# Side-chain swaps in a minibinder against a phage protein

The starting design was a helical minibinder of 75 residues, modelled with its second and third helices lying against a phage protein. The target sequence may represent just one domain of that protein.

Target sequence: MTLPENYRRVLNLIKVGADNPITGAEISLILKLEERSVQSIISSLITRYNVPIIGIRHGFNRGYFIPANKEELLGGAKAFYNQVQKEQERLSVLLNADLTSYKELLKGG

Starting design: SFLRRRKEVAKEFEGFERRLKRLVERGASAEEFSALTNALHAFIDTNYKYMSLRLKSKASALLDAILDAFEAAEQ

The predicted pose of the binder on its target:
């Protein structure tokens, strides 16, 4: 299992365990890669190379880690599932949108 | 001007497409494809504000194509 050099370098910095997160900004500083490139590499590691990377966007434990056990995996997956559900709700509103009805909300102002 | 830079960036991107094609045709090494991913990432990072949505989409597709070539060269 071989990765392009910078893909391996990024993967090497992502540790096991929810208590060992690393942010994209930290990876960017260590490897001297732009955050955009880091995000692109991590996306590929997940979708193309099937690496189980959990990303926490906010809070004390924000950053990337690989789950150490099924509890961590399910916790990260549940958070991601909830985010996907919210995005699907938003998409449904857009797909069913009446392009003019919202204007009535502005009249009360 | 912004529009002139946008045209220059799009033209430069075509160079990356040609570079991938040439590397594949001559049976280049996995290391050469790895270097091409690095160069494409740097190009995107430097020129992002001049890249249209269409060009950003093409750059993403090109990156995937380079990764395909890297994996084929490793086999």
């Amino acid at each position: 299992m071989t990765l392009p050099e910078n893909y391996r370098r990024v993967l090497n910095l992502i540790k096991v365990g929810a208590d060992n997160p690393i942010t994209g900004a930290e990876i960017s500083l260590i490897l001297k890669l732009e955050e955009r490139s880091v995000q692109s590499i991590i996306s590929s590691l997940i979708t193309r190379y099937n690496v189980p990377i959990i990303g926490i966007r906010h809070g004390f434990n924000r950053g990337y880690f690989i789950p150490a056990n099924k509890e961590e995996l399910l916790g990260g997956a549940k958070a991601f599932y909830n985010q996907v559900q919210k995005e699907q709700e938003r998409l449904s509103v857009l797909l069913n949108a009446d392009l003019t009805s919202y204007k009535e909300l502005l009249k009360g102002g | 001007s912004f529009l002139r830079r946008r045209k220059e960036v799009a033209k430069e991107f075509e160079g990356f497409e040609r570079r991938l094609k040439r590397l594949v045709e001559r049976g280049a090494s996995a290391e050469e494809f790895s270097a091409l991913t690095n160069a494409l990432h740097a190009f995107i990072d430097t020129n992002y504000k001049y890249m249209s949505l269409r060009l950003k989409s093409k750059a993403s597709a090109l990156l995937d194509a380079i990764l395909d070539a890297f994996e084929a060269a490793e086999q």

All structures and outcomes here came from computation, and no affinity was measured.

Along the binder's helix 2, Ser34 and Asn38 met the target's Pro4, Glu5 and Asn6, and His41 lay against its Tyr7 and Ser37. Further along, binder Asp45 reached target Glu34, Arg36 and Ser37, with binder Tyr48 resting on the same arginine. On helix 3, Asp64, Asp68 and Glu71 formed salt bridges with target Arg48, and Leu67 fitted against target Tyr7 and Arg48. Binder Phe70 and Glu74 covered the target's N-terminal loop.

## 1. E74Q

The first mutant, E74Q, was predicted to bind more tightly than the starting design. Near the end of helix 3, the glutamate had leaned on target Thr2 and hydrogen-bonded to it. Glutamine still bonded to that threonine, and also engaged its backbone and touched target Met1. Nearby, binder Glu71 settled against target Tyr49.

An amide can both donate and accept hydrogen bonds, which may suit an exposed stretch of backbone better than a carboxylate does. This mutant became the current lead.

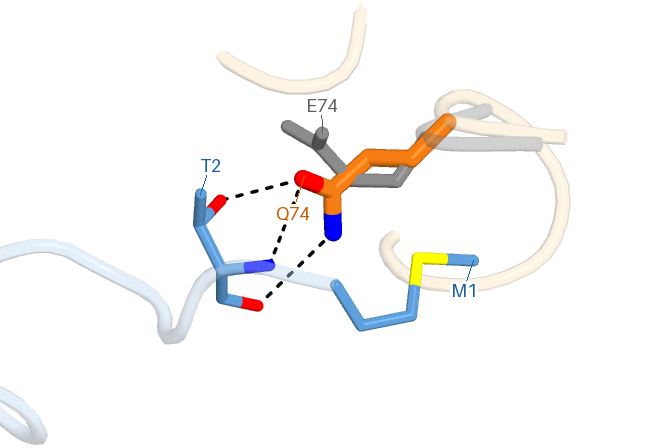
E74Q beside target Met1 and Thr2, with the old side chain in gray, the new one in orange and target residues in blue. The close-ups each come from a single predicted structure, whose polar contacts are dashed; the description keeps to bonds found in a majority of the models.

## 2. H41F

With H41F, predicted binding stayed about the same. The histidine on helix 2 had hydrogen-bonded to target Tyr7 and rested on Ser37. Phenylalanine gave up that bond and lay against the target's Tyr7, Ser37 and Ile41, while binder Asn38 picked up a hydrogen bond to target Glu5. The gains and the loss may have roughly cancelled, and the current lead kept its histidine.

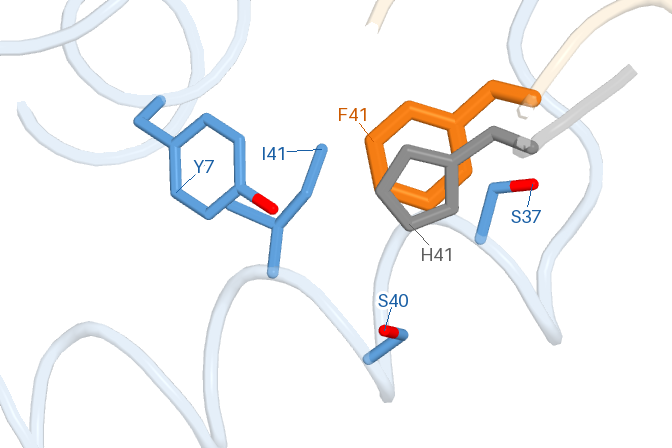
H41F with target Tyr7, Ser37, Ser40 and Ile41.

## 3. L67E

Next came L67E, which was predicted to bind far more weakly than the current lead. From helix 3, the leucine had covered parts of target Tyr7 and Arg48. The mutant could not be placed reliably on the target, so its contacts were unknown. A plausible reading is that a charged group was costly in a spot suited to hydrocarbon. The swap was dropped.

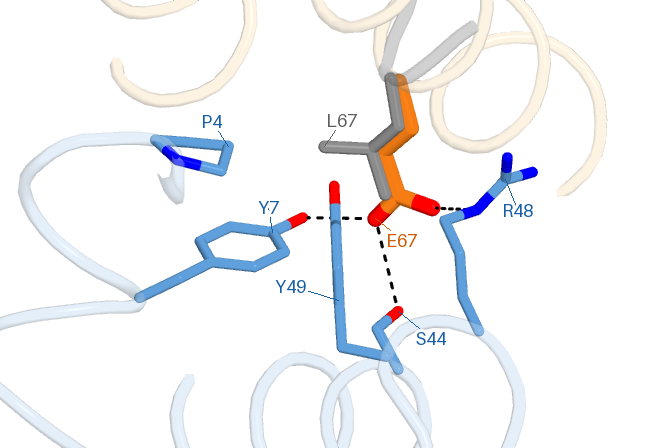
L67E among target Pro4, Tyr7, Ser44, Arg48 and Tyr49.

## 4. I44R+L63I

The pair I44R+L63I tightened predicted binding. On helix 2, Ile44 had only grazed target Arg36, whereas the longer arginine reached target Ser40 with a hydrogen bond. On helix 3, position 63 stayed at the fringe of target Tyr7 and Ser40 with either side chain.

The new hydrogen bond was the more visible explanation, but neither swap was tested alone, so the credit could not be divided. Both joined Gln74 in the current lead.

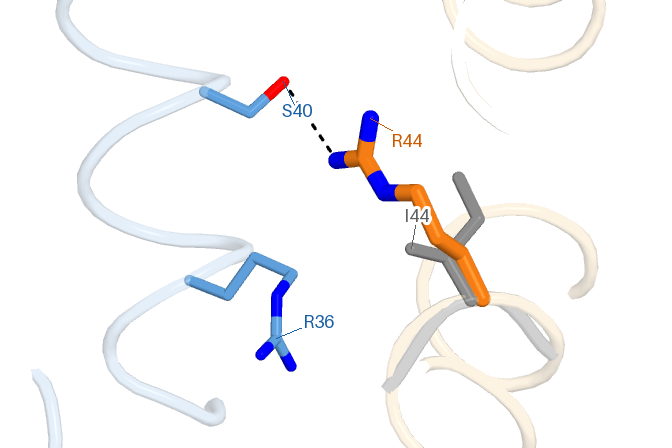
I44R with target Arg36 and Ser40.

## 5. L67E

L67E was tried on the updated lead, and the prediction was again much weaker binding. This time its contacts could be read. Like the leucine, the glutamate lay against target Tyr7 and Arg48, and it added hydrogen bonds to target Tyr7 and Ser44 and a salt bridge to Arg48. Binder Asn38 also packed against target Asn6, but binder Asp64 lost its own bridge to Arg48.

Why did the added bonds not help? Probably they failed to repay the cost of stripping water from a carboxylate, especially one competing with neighboring acids for the same arginine. Leu67 stayed.

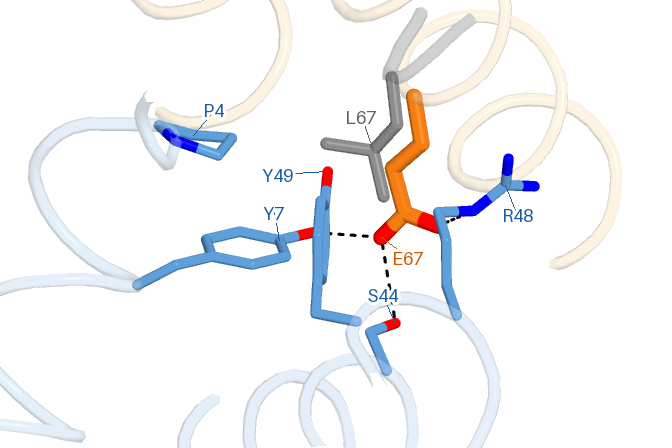
L67E with target Pro4, Tyr7, Ser44, Arg48 and Tyr49 around it.

## 6. N38Q

The N38Q mutant was expected to bind far more weakly. Asparagine on helix 2 had hydrogen-bonded to target Asn6, while glutamine, the same amide on a chain one carbon longer, found no lasting partner. The extra length may have been a poor fit here, although the missing bond alone hardly explained so large a drop. The current lead retained Asn38.

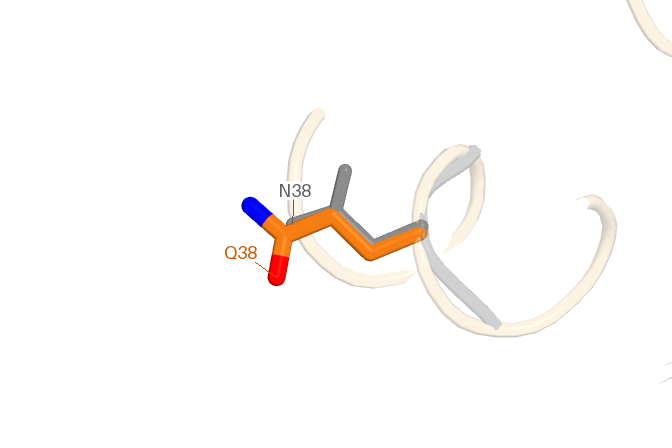
N38Q, with the old binder laid onto the new pose and no target residue near enough to be drawn.

## 7. F70K

F70K weakened predicted binding sharply. The ring on helix 3 had spread across target Thr2, Leu3 and Pro4, and with lysine there was no trustworthy model of the complex. Leucine and proline offer a nonpolar surface, which a flexible, charged side chain would likely cover poorly. The phenylalanine was kept.

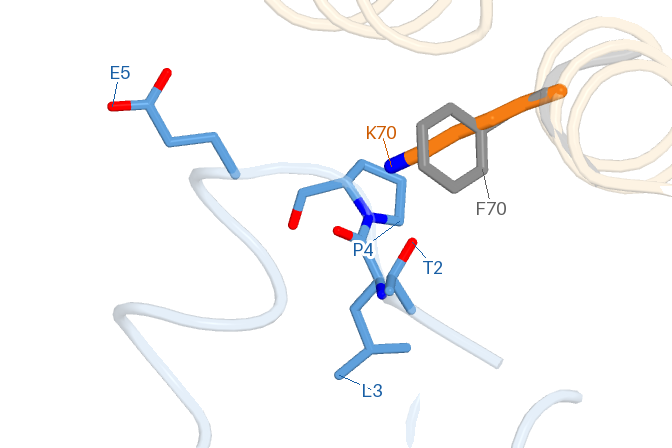
F70K laid onto the earlier design's pose, beside target Thr2, Leu3, Pro4 and Glu5.

## 8. D45S

For D45S, the computed result was far weaker binding. This helix 2 aspartate had touched target Glu34, formed a salt bridge with Arg36 and hydrogen-bonded to Ser37. Where the serine mutant sat remained uncertain. Being shorter and neutral, serine could not replace the salt bridge, which may account for part of the loss. The current lead was unchanged.

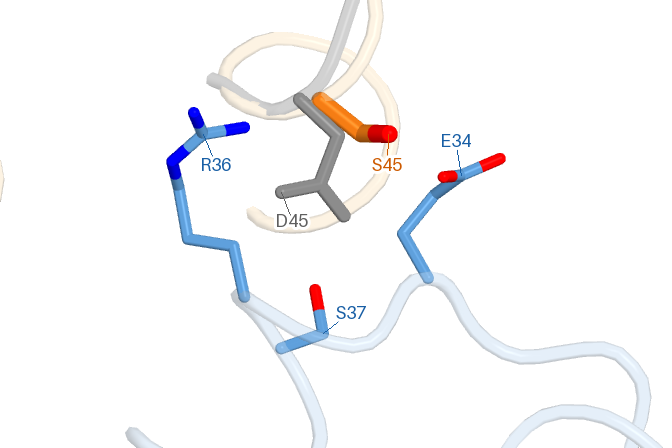
D45S superposed on the earlier design's pose, with target Glu34, Arg36 and Ser37.

## 9. N38D+L67E

The double mutant N38D+L67E was predicted to bind much more weakly. It put acids in place of both the amide that bonded to target Asn6 and the leucine that lay on target Tyr7 and Arg48, and no dependable binding arrangement emerged. Because L67E alone had already done comparable harm, the result said little about aspartate at position 38. Neither swap went forward.

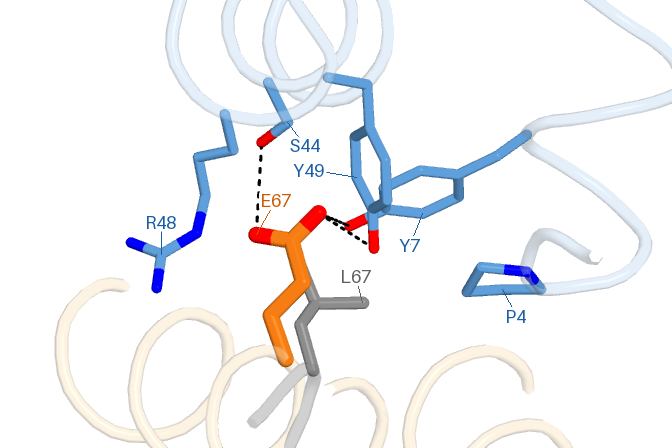
The L67E swap near target Pro4, Tyr7, Ser44, Arg48 and Tyr49.

## 10. E14A+T37L+H41F

Together, E14A+T37L+H41F gave a mutant predicted to bind more tightly. Position 14, on helix 1, had no consistent contact with the target before or after. On helix 2, Thr37 had only brushed target Pro4 and Tyr7, and leucine packed against both. Phe41 traded the histidine's hydrogen bond for packing on target Tyr7, Ser37 and Ser40, and binder Arg44 came to rest on target Arg36.

There were losses too. Binder Ser34 slipped from target Pro4 and the Glu5 backbone, and binder Asn38 lost its bond to target Asn6. Leu37 and Phe41, one helical turn apart, may have more than compensated by forming a nonpolar patch around target Tyr7. H41F alone had made little difference in an earlier lead, which suggested that its company mattered, though no single swap could be credited. All three entered the current lead.

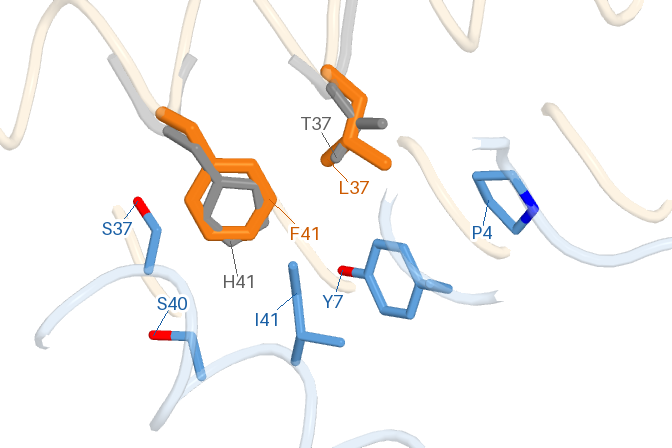
H41F and T37L with target Pro4, Tyr7, Ser37, Ser40 and Ile41.

## 11. R44Q+D68V+F70V

Modelled binding was far weaker with R44Q+D68V+F70V. In the current lead, Arg44 had engaged target Arg36 and Ser40, Asp68 had paired with target Arg48, and Phe70 had covered target Leu3 and Pro4. The mutant gave no convincing placement. Shortening side chains at separate parts of the interface probably removed too much support, but their shares could not be told apart. All were discarded.

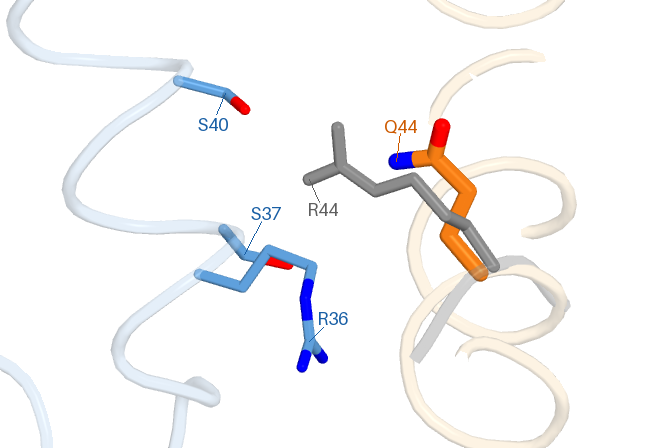
R44Q laid onto the earlier design's pose, near target Arg36, Ser37 and Ser40.

## 12. S34D

The single swap S34D led to tighter predicted binding. Early in helix 2, the serine had been only loosely touching target Pro4 and Glu5. Aspartate sat against the proline and hydrogen-bonded to the Glu5 backbone, and binder Asn38 recovered its bond to target Asn6.

This also brought a negative charge close to that of Glu5. However, Glu5 lay at the start of a target helix, where free backbone NH groups commonly welcome a carboxylate, and that benefit may have outweighed the repulsion. Asp34 became part of the current lead.

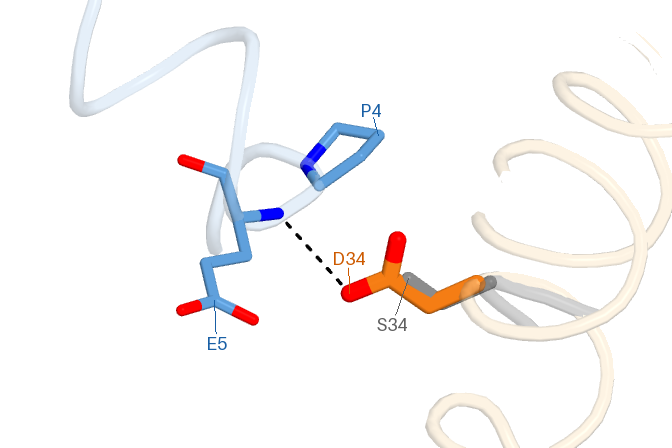
S34D next to target Pro4 and Glu5.

## 13. R44I+E71I

R44I+E71I was predicted to bind far more weakly. Returning position 44 to isoleucine removed the hydrogen bond to target Ser40 and left only a glancing touch on Arg36. On helix 3, Glu71 had contacted target Met1, bridged to Arg48 and hydrogen-bonded to Tyr49, whereas isoleucine merely rested on the tyrosine. Both sites seemed to prefer long polar side chains, though either could have dominated the loss. The lead kept Arg44 and Glu71.

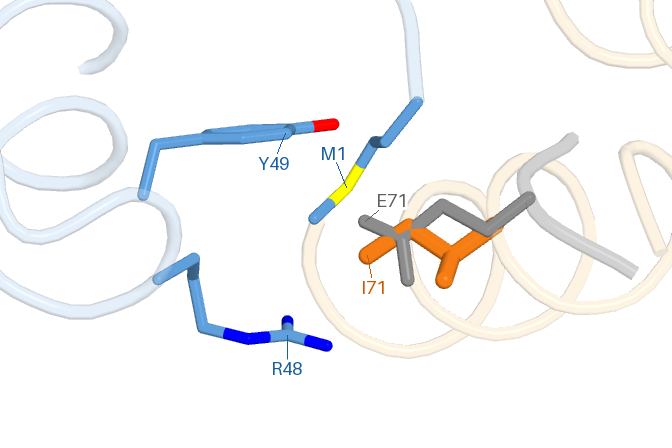
E71I with target Met1, Arg48 and Tyr49.

## 14. R44E+D45S

With R44E+D45S, the design was expected to bind more weakly. Glutamate at position 44 kept none of the arginine's hold on target Arg36 and Ser40. Ser45 still touched target Glu34 but lacked the salt bridge to Arg36 and the hydrogen bond to Ser37, while binder Phe41 gained contact with target Ile41.

The lost polar bonds were the likely cause. The contacts did not explain why the drop was milder than for D45S alone in an earlier lead. Neither swap was adopted.

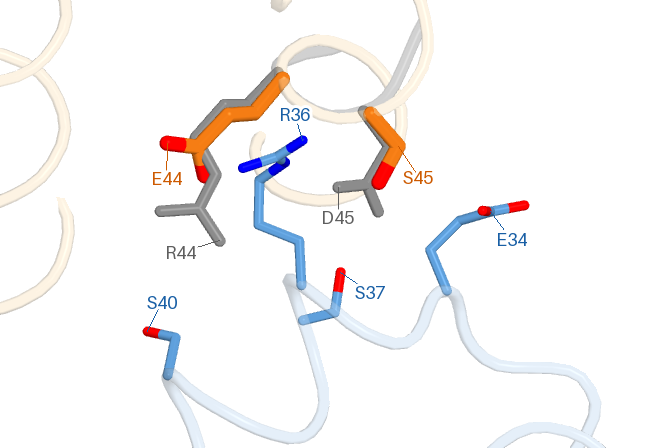
D45S and R44E with target Glu34, Arg36, Ser37 and Ser40.

## 15. R44Y+E71R+Q74R

The combination R44Y+E71R+Q74R greatly weakened predicted binding. Tyr44 stayed on target Arg36 but made no bond to Ser40. Arg71 exchanged the glutamate's contacts for a hydrogen bond to the backbone of target Arg48, and Arg74 lay against target Thr2 without the glutamine's hydrogen bonds. Binder Asp34 also drew away from target Glu5, losing its backbone bond.

Reversing a charge beside target Arg48 was a plausible contributor, though it was not tested separately. The current lead stood.

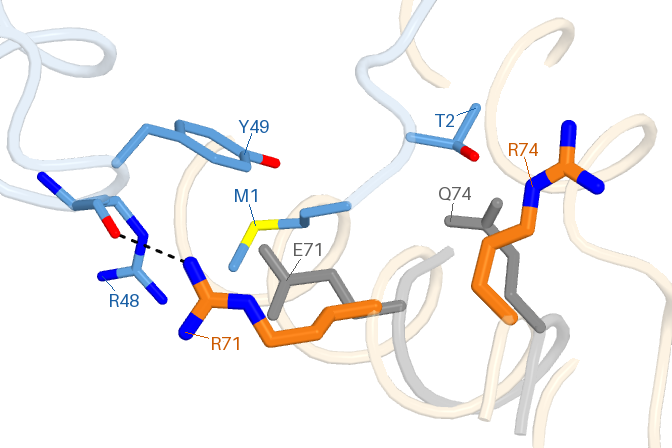
E71R and Q74R with target Met1, Thr2, Arg48 and Tyr49.

## 16. L67Y

The L67Y mutant was predicted to bind much more weakly. Unlike leucine, tyrosine missed target Tyr7, lying instead against Pro4, Arg48 and Tyr49 and hydrogen-bonding to the last. Binder Phe41 gained contact with target Ile41, binder Arg44 bonded to the target's Arg36 backbone, and the backbone of binder Asp64 bonded to target Arg48. But binder Glu71 lost its salt bridge to that arginine.

The bulky ring may have disturbed an arrangement that leucine fitted well, and the swap was set aside.

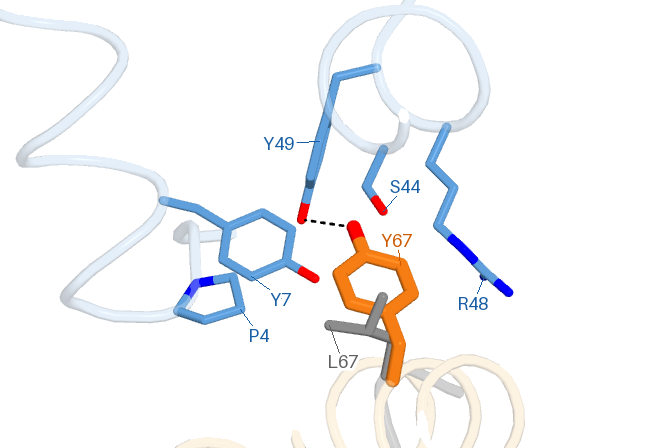
L67Y among target Pro4, Tyr7, Ser44, Arg48 and Tyr49.

## The final design and what this target wants

The best design overall was mutant 12, carrying E14A+S34D+T37L+H41F+I44R+L63I+E74Q. It was predicted to bind far more tightly than the start, and its interface was modelled with confidence.

Final design: SFLRRRKEVAKEFAGFERRLKRLVERGASAEEFDALLNALFAFRDTNYKYMSLRLKSKASALIDAILDAFEAAQQ

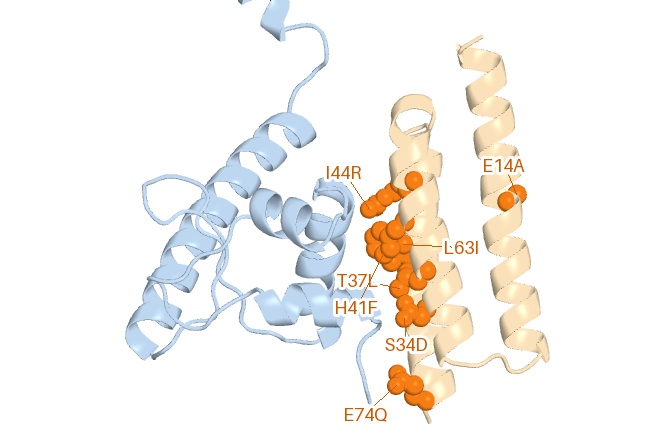
The whole final complex, with the target in pale blue, the binder in pale orange and side chains that differ from the start as orange spheres.

The predictions favored a nonpolar center over the target's Leu3, Pro4 and Tyr7. Binder Leu67 and Phe70 had the most direct support, while Leu37 and Phe41 arrived as part of a group.

Around that center, they favored polar side chains of suitable reach. On helix 2, that meant Asp34 at the target's Glu5 backbone, Asn38 at its Asn6, Arg44 at its Ser40, and Asp45 at its Arg36 and Ser37. On helix 3, it meant Gln74 at target Thr2, with the acids Asp64, Asp68 and Glu71 around target Arg48. Those acids were never swapped singly, and binder Tyr48, which lay on target Arg36, was not varied.

The predictions argued against a charge or a bulky ring at binder position 67, lysine at 70, a longer amide at 38, serine at 45, and combinations that removed Arg44 or Glu71. Extra hydrogen bonds did not rescue predicted binding when they came at the expense of the leucine in the nonpolar center.